Researcher: The target is a bacterial DUF2493 domain-containing protein: MAKIAVGGSRSIESYDIIKNVLKCLLKEGDTILSGNAPGADRLGERFGHENGIEVKIIPSEWEPHGFKATMMRNEVLLKSADYVICFWDGESKGAKHMMDIALKARKLLAEVRPDGYLRLYLNPRGI

The starting nanobody, numbered sequentially along its chain, is: QVQLQESGGGLVQPGGSLRLSCAASGFTISDATMSWVRQAPGEGREWVSYIYVGDGSTYYADSVKGRFTIARDNVKNTLYLLMDSLKSDDTAVYYCARIVKVPTDDGLYTIKYVWGQGTQVTVSS

The predicted pose of the binder on its target:
């Protein structure tokens, strides 16, 4: 049982790409952690709902100081996660920040681009 | 004390329209993320549409996108699903669901669901 932070750019719209990647990388008993942002975060939540996978989200009022809310949410998610899967459009700074801190913590499992290109950084499940 | 009561289902011909209602009691509907979920005979559940707390963003399953609209009426404390261009594949029991956040000891919230009893929609010629 692992806690997998699933998220990424707000611009991600393809549920098919998210669905195909998560079916390959998630296992029964895993939990999806989400930042609840539009795009990749909420598509990951949708995958959890549709596949009976437990979903956890950060508090929506996690914003005592406004300017760095995305960075604070990423830090909270990273602290709770075993691994991170990020769907990144190649541009968004919030998704880049999450990948950077996950990489330093040796928790970045995969990076996925809008065309479906997947880069695995870790292989704890022997894919 | 939290209750969801669906209504508005029925028999309709292909191409027809229906409006489903979900009357909420015991909570304020605008304070929750809400969804419509359907289940056809012999099939798994399909999450049809969501409306998120806060920004009111909506999401739709590909099978209904462009034909169904989720909406809420905060005065009546009621969730709606407006269904147009109905097809035989839309035949199912439709459930209203409240997505509930429950705090956990890791500083996150887990997701639980409160379900209504469902309303039958039958699309048949």
């Amino acid at each position: 049982m692992a806690k997998i932070a699933v998220g990424g750019s707000r611009s991600i719209e393809s549920y098919d790409i998210i669905k195909n990647v998560l079916k390959c990388l998630l296992k029964e008993g895993d939990t999806i952690l989400s930042g609840n942002a539009p795009g990749a975060d909420r598509l990951g939540e949708r995958f959890g709902h549709e596949n009976g996978i437990e979903v956890k989200i950060i508090p929506s009022e996690w914003e005592p100081h406004g300017f760095k809310a995305t960075m604070m949410r990423n830090e909270v998610l990273l602290k709770s996660a075993d691994y991170v899967i990020c769907f990144w459009d190649g541009e968004s700074k919030g998704a880049k920040h999450m990948m950077d801190i996950a990489l330093k913590a040796r928790k970045l499992l995969a990076e996925v681009r809008p065309d479906g290109y997947l880069r695995l950084y870790l292989n704890p499940r022997g894919i | 004390q939290v209750q969801l009561q669906e209504s508005g289902g029925g028999l309709v011909q292909p191409g027809g329209s229906l409006r489903l209602s979900c009357a909420a009691s015991g909570f304020t509907i605008s304070d929750a993320t809400m969804s419509w979920v359907r289940q056809a005979p012999g099939e798994g559940r399909e999450w049809v549409s969501y409306i998120y707390v806060g920004d009111g963003s909506t999401y739709y399953a590909d099978s209904v996108k462009g034909r169904f609209t989720i909406a809420r009426d905060n005065v009546k404390n009621t969730l709606y699903l407006l269904m147009d261009s109905l097809k035989s594949d839309d035949t199912a029991v439709y459930y209203c669901a409240r997505i509930v956040k429950v705090p956990t000891d890791d500083g996150l919230y887990t997701i639980k669901y409160v379900w209504g009893q469902g309303t039958q929609v039958t699309v048949s010629s």

Modeller: All structures here, and the effect of every swap, come from computed predictions rather than measurements.

Researcher: What happens with A32I in CDR1 and L108I in CDR3?

Modeller: The design scores far below the start, with no reliable placement on the target. Binder Ala32 has no steady contact, whereas Leu108 rests against target Leu33, Lys56 and Ser80. Isoleucine's earlier branching may fit that patch poorly, but either swap could be responsible.

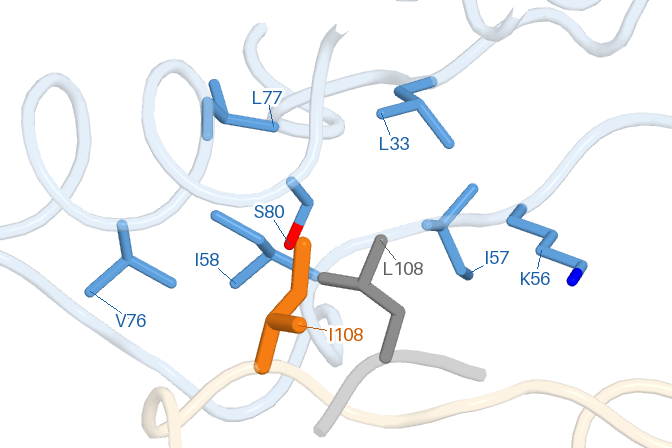
L108I is shown near target Leu33, Lys56 and Ser80, with the old side chain gray, the new one orange and target residues blue. The close-ups each come from a single predicted structure, whose polar contacts are dashed; the text counts only contacts that most of the models share.

Researcher: And Y50N with Y52H, both in CDR2?

Modeller: Predicted binding is far weaker than the start's. Binder Tyr50 lies against target His49, and Tyr52 against target Arg42, both on a helix. Smaller polar replacements may cover it less well, though no dependable bound structure emerges to confirm that.

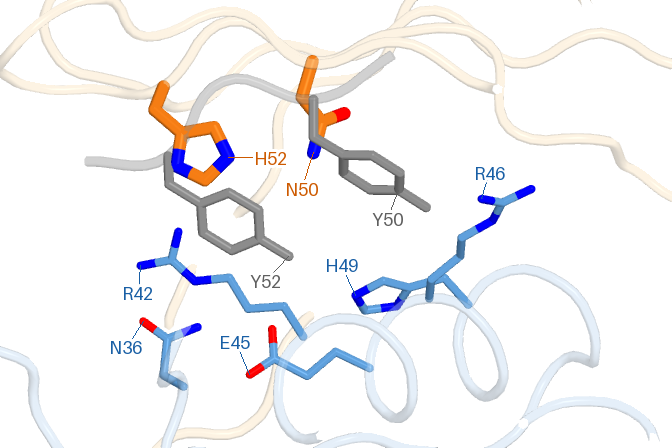
Y50N and Y52H are shown with target Arg42, Glu45, Arg46 and His49.

Researcher: What about S57E in CDR2 with I111V in CDR3?

Modeller: This greatly outperforms the start in silico and becomes the best design so far, so both swaps carry forward. Binder Glu57 replaces serine's hydrogen bond to target Arg42 with a salt bridge. Binder Val111 keeps isoleucine's packing against target Val55 and Ile57 and its backbone hydrogen bond to Val55. Binder Tyr50 also gains a hydrogen bond to target Glu50. Charge pairing plausibly helps, but neither swap can be credited alone.

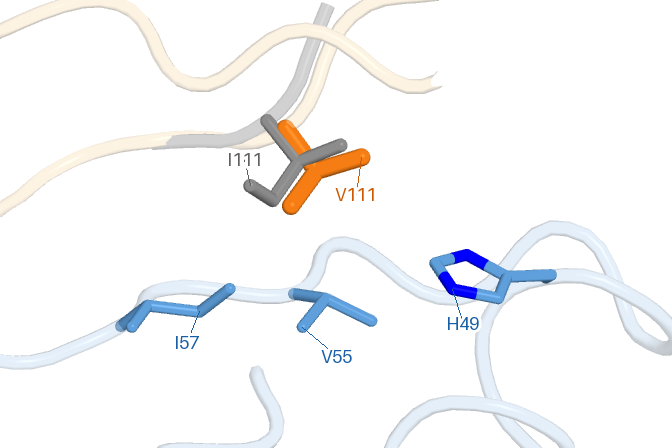
I111V is shown with target His49, Val55 and Ile57.

Researcher: How does V111L compare?

Modeller: It scores far below the best design so far. Leucine keeps valine's contacts and also reaches target His49, while binder Tyr50 loses its hydrogen bond to target Glu50. Leucine's different shape may disturb the fit beside the helix.

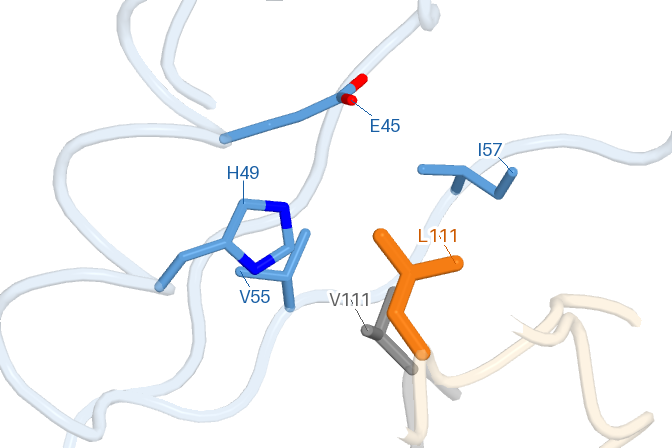
V111L is shown with target Glu45, His49, Val55 and Ile57.

Researcher: What does Y50D do?

Modeller: It is predicted to bind much worse. Aspartate forms a salt bridge with target Arg46, but gives up tyrosine's packing against target Arg46, His49 and Glu50 and its hydrogen bond to Glu50. Binder Trp47 and Ile99 lose touch with His49, and binder Glu57 loses its bridge to target Arg42. The new charge pair apparently cannot replace the ring.

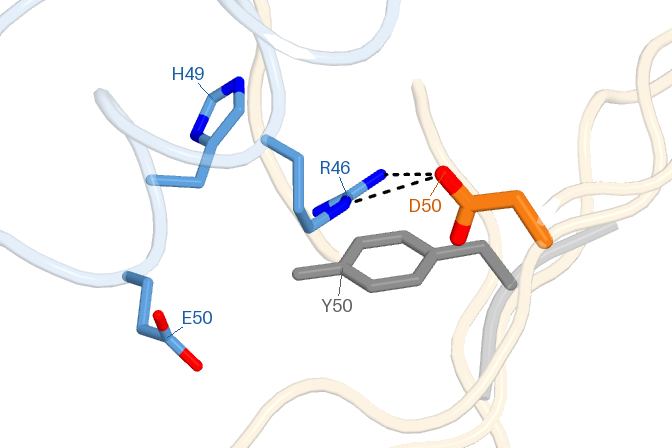
Y50D is shown with target Arg46, His49 and Glu50.

Researcher: And Y52D?

Modeller: The swap is predicted to be highly damaging, leaving the binding arrangement uncertain. Aspartate might seem a natural partner for target Arg42, but tyrosine's broad contact with that side chain probably matters more.

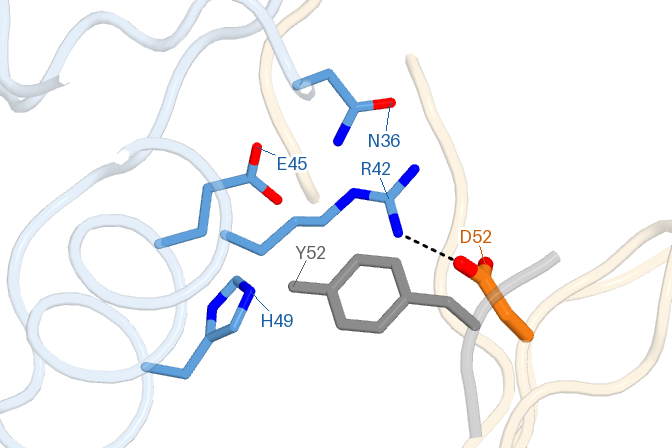
Y52D is shown with target Asn36, Arg42 and Glu45.

Researcher: What about E57A together with T110N in CDR3?

Modeller: Predicted binding is much weaker. Alanine only grazes target Arg42, so the salt bridge disappears. Asparagine keeps threonine's contact with target Lys56 but loses its hydrogen bond to target Glu54. Either polar loss could contribute.

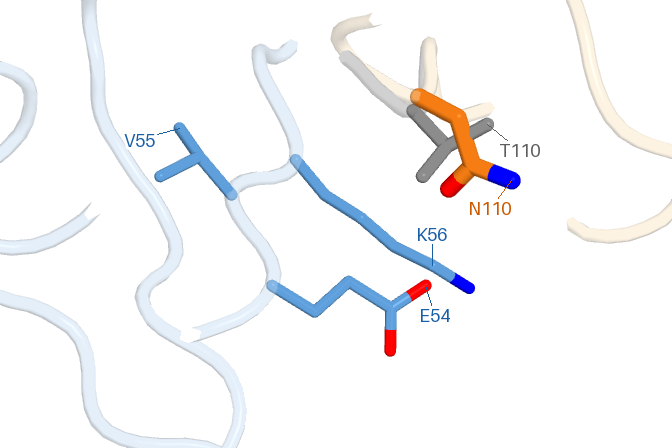
T110N is shown with target Glu54, Val55 and Lys56.

Researcher: How does Y50K fare with Y109W in CDR3?

Modeller: It underperforms heavily in silico, and its position on the target is unresolved. Lysine removes binder Tyr50's ring from the helix. Tryptophan enlarges binder Tyr109, which touches target Pro59 and pairs its backbone with target Ile57. Their effects cannot be separated.

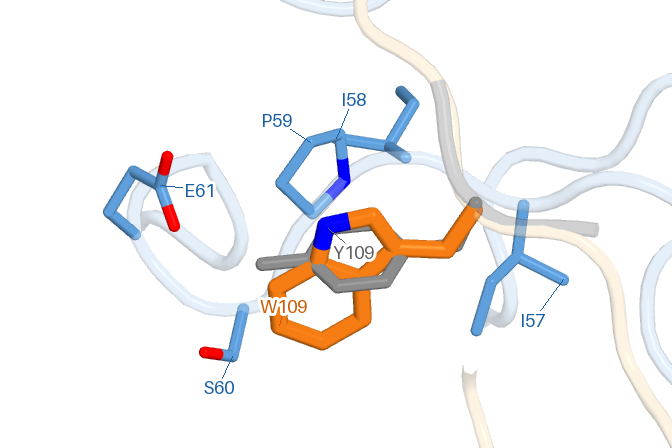
Y109W is shown with target Ile57, Ile58 and Pro59.

Researcher: What does I99F in CDR3 do?

Modeller: It is predicted to bind better and joins S57E and I111V in the best design so far. Both side chains touch target His49, but a flat aromatic ring may suit histidine better. Binder Val111 now touches His49 while binder Tyr50 leaves it. Binder Leu108 gains contact with target Leu33, and binder Thr110 shifts its packing from target Lys56 to Glu54.

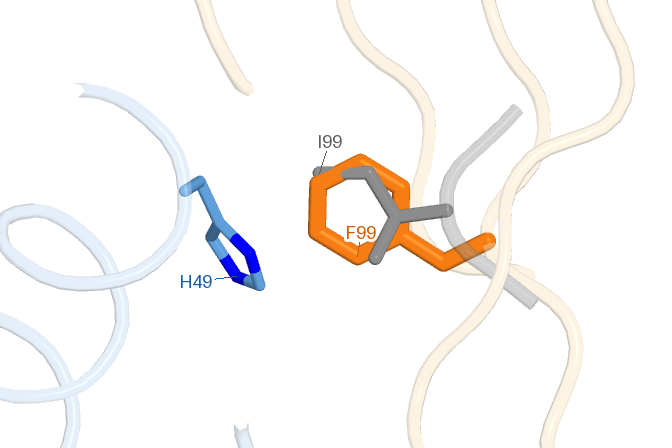
I99F is shown with target His49.

Researcher: And F99Y?

Modeller: That scores far below the phenylalanine design. Tyrosine still lies against target His49, so the contacts don't explain the drop. The added hydroxyl may be poorly accommodated.

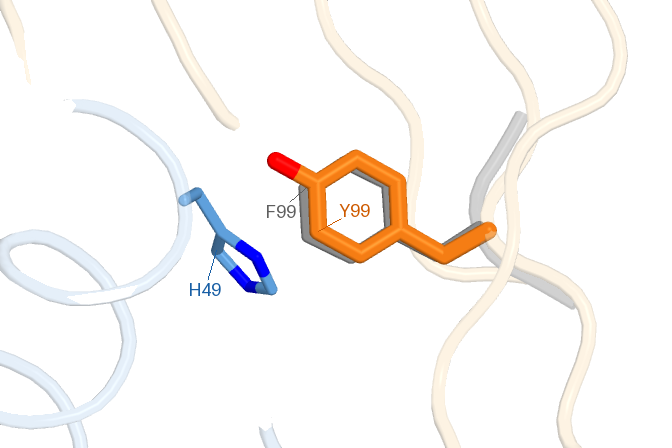
F99Y is shown with target His49.

Researcher: What about Y52Q with D55Y in CDR2?

Modeller: The pair is predicted to bind far worse, with no trustworthy complex. In the best design so far, binder Tyr52 leans on target Arg42 and hydrogen-bonds to target Glu45, while binder Asp55 forms a salt bridge with Arg42. Losing either the ring or the charge could be costly.

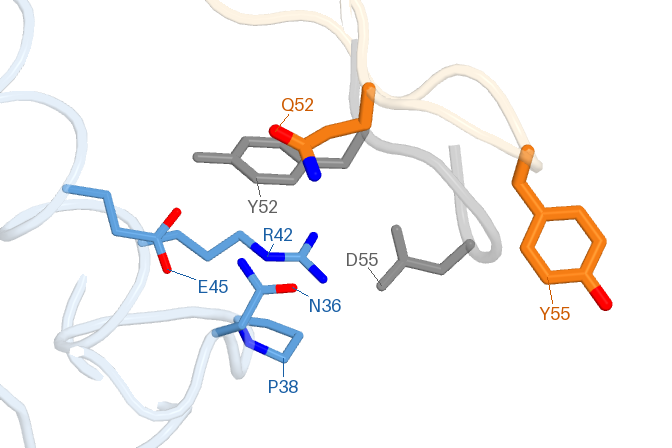
Y52Q and D55Y are shown with target Pro38, Arg42 and Glu45.

Researcher: How does Y52R compare?

Modeller: It scores far lower, and no clear binding geometry emerges. Arginine could in principle pair with target Glu45, but it puts positive charge beside target Arg42. Since aspartate also fares poorly, losing tyrosine's shape and hydroxyl is a likelier shared cause than charge.

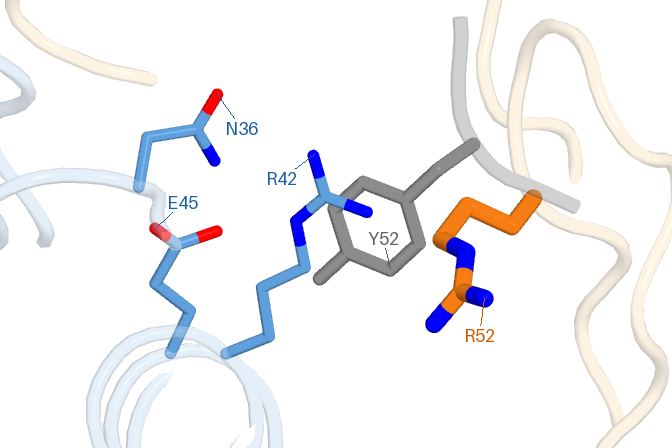
Y52R is shown with target Asn36, Arg42 and Glu45.

Researcher: What happens with V111A?

Modeller: Predicted binding is far weaker. Alanine keeps the backbone bond and packing with target Val55 but no longer reaches target His49 or Ile57. Binder Tyr113 loses its hydrogen bond to His49, and binder Leu108 and Thr110 lose some packing. Taken with the leucine result, this suggests a site selective for size and shape.

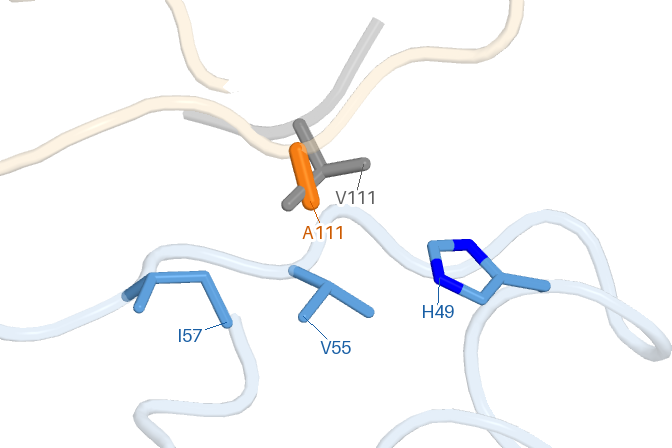
V111A is shown with target His49, Val55 and Ile57.

Researcher: And Y109F?

Modeller: It is predicted to be tolerated, scoring about the same, and the best design so far keeps tyrosine. Phenylalanine preserves the backbone bond with target Ile57 and the packing against target Pro59, so the hydroxyl appears dispensable.

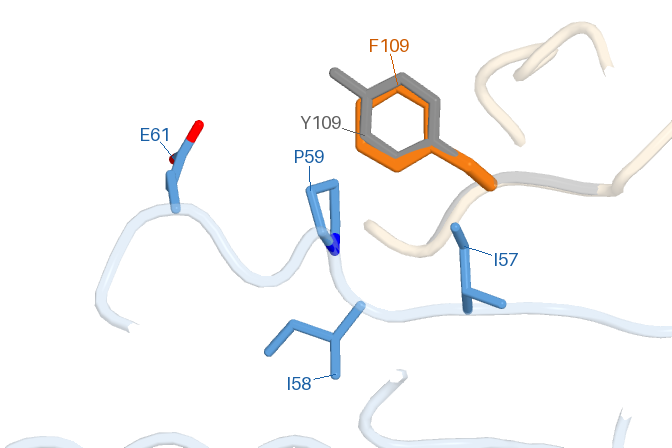
Y109F is shown with target Ile57, Ile58 and Pro59.

Researcher: What about Y50L with Y59V in CDR2?

Modeller: The design underperforms by a wide margin in silico. Binder Leu50 merely brushes target His49, losing tyrosine's contact with target Arg46 and hydrogen bond to Glu50. Binder Val59 touches Arg46, whereas Tyr59 covers target Arg42 and Leu43. Gains elsewhere, including a salt bridge from binder Asp62 to Arg46, apparently cannot make up for the missing rings.

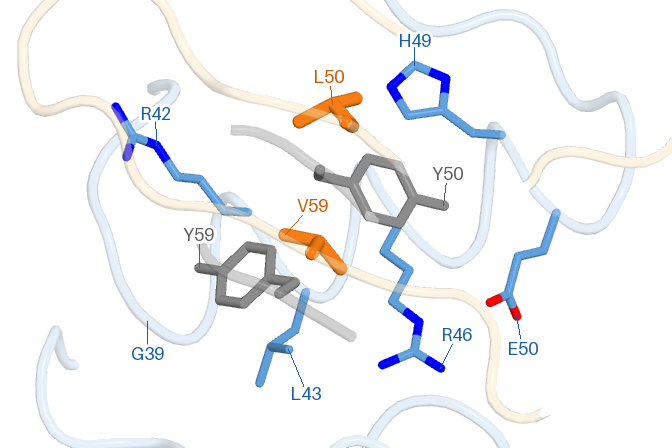
Y50L and Y59V are shown with target Arg42, Leu43, Arg46, His49 and Glu50.

Researcher: What does L108H do?

Modeller: It is predicted to be very damaging. Leucine nestles among target Leu33, Lys56, Ile57 and Ile58. Histidine retains only Ile58 from that group, while touching and hydrogen-bonding to target Ser80. That polar bond seems a poor exchange for leucine's fit in a largely hydrophobic patch.

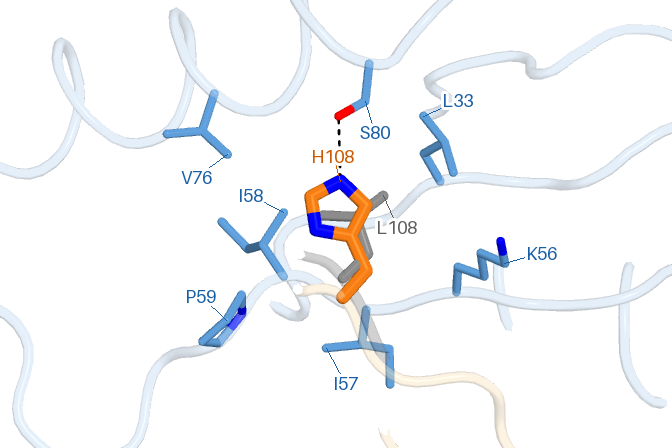
L108H is shown with target Leu33, Lys56, Ile58 and Ser80.

Researcher: And Y52D, now with Phe99 in the binder?

Modeller: It again scores far below the best design so far, without a reliable bound structure. The swap removes the ring against target Arg42 and the hydrogen-bonding partner of target Glu45, and Phe99 does not appear to compensate.

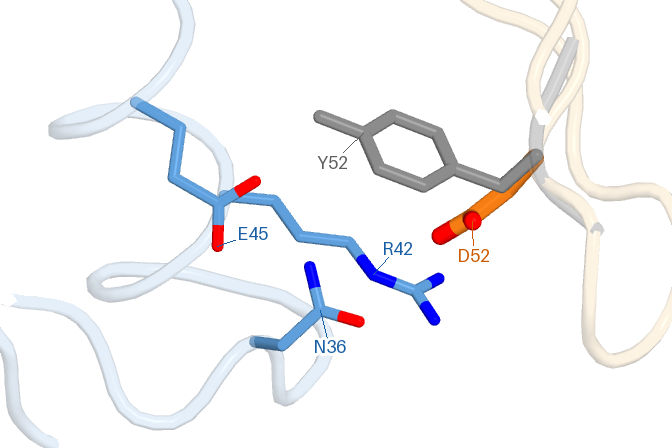
Y52D is laid onto the earlier design's pose beside target Asn36, Arg42 and Glu45.

Researcher: Which design is best overall?

Modeller: The one carrying S57E, I99F and I111V, which has a confidently modelled interface and is predicted to bind far better than the start: QVQLQESGGGLVQPGGSLRLSCAASGFTISDATMSWVRQAPGEGREWVSYIYVGDGETYYADSVKGRFTIARDNVKNTLYLLMDSLKSDDTAVYYCARFVKVPTDDGLYTVKYVWGQGTQVTVSS

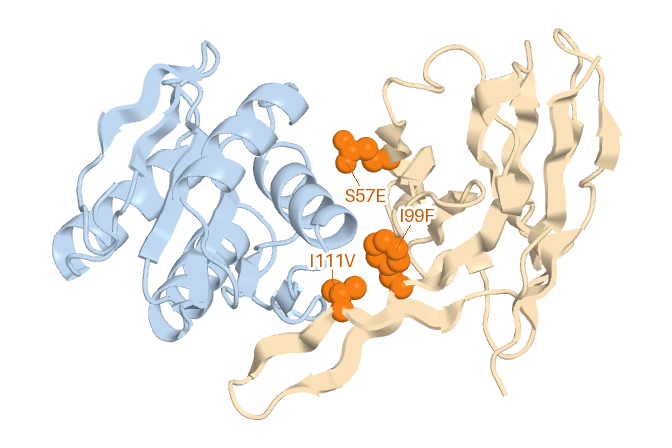
The final complex shows the target in pale blue and the binder in pale orange, with the S57E, I99F and I111V side chains as orange spheres.

Researcher: What does this target want from a binder?

Modeller: Along the target helix, the predictions favor aromatic rings supported by acidic side chains. Binder Tyr50 meets target Arg46 and Glu50, while binder Tyr52, Tyr59, Asp55 and Glu57 surround target Arg42. Single swaps support Tyr50 and Tyr52, whereas the evidence for the others comes from paired swaps. Target His49 favors phenylalanine at binder position 99, alongside binder Trp47 and Tyr113.

Along the target strand, the predictions favor backbone pairing through binder positions 109 and 111, with well-fitted side chains: leucine at 108, tyrosine or phenylalanine at 109, and valine at 111. They disfavor trading the binder's rings at 50 or 52 for charges, adding a hydroxyl at 99, placing histidine at 108, or using alanine or leucine at 111.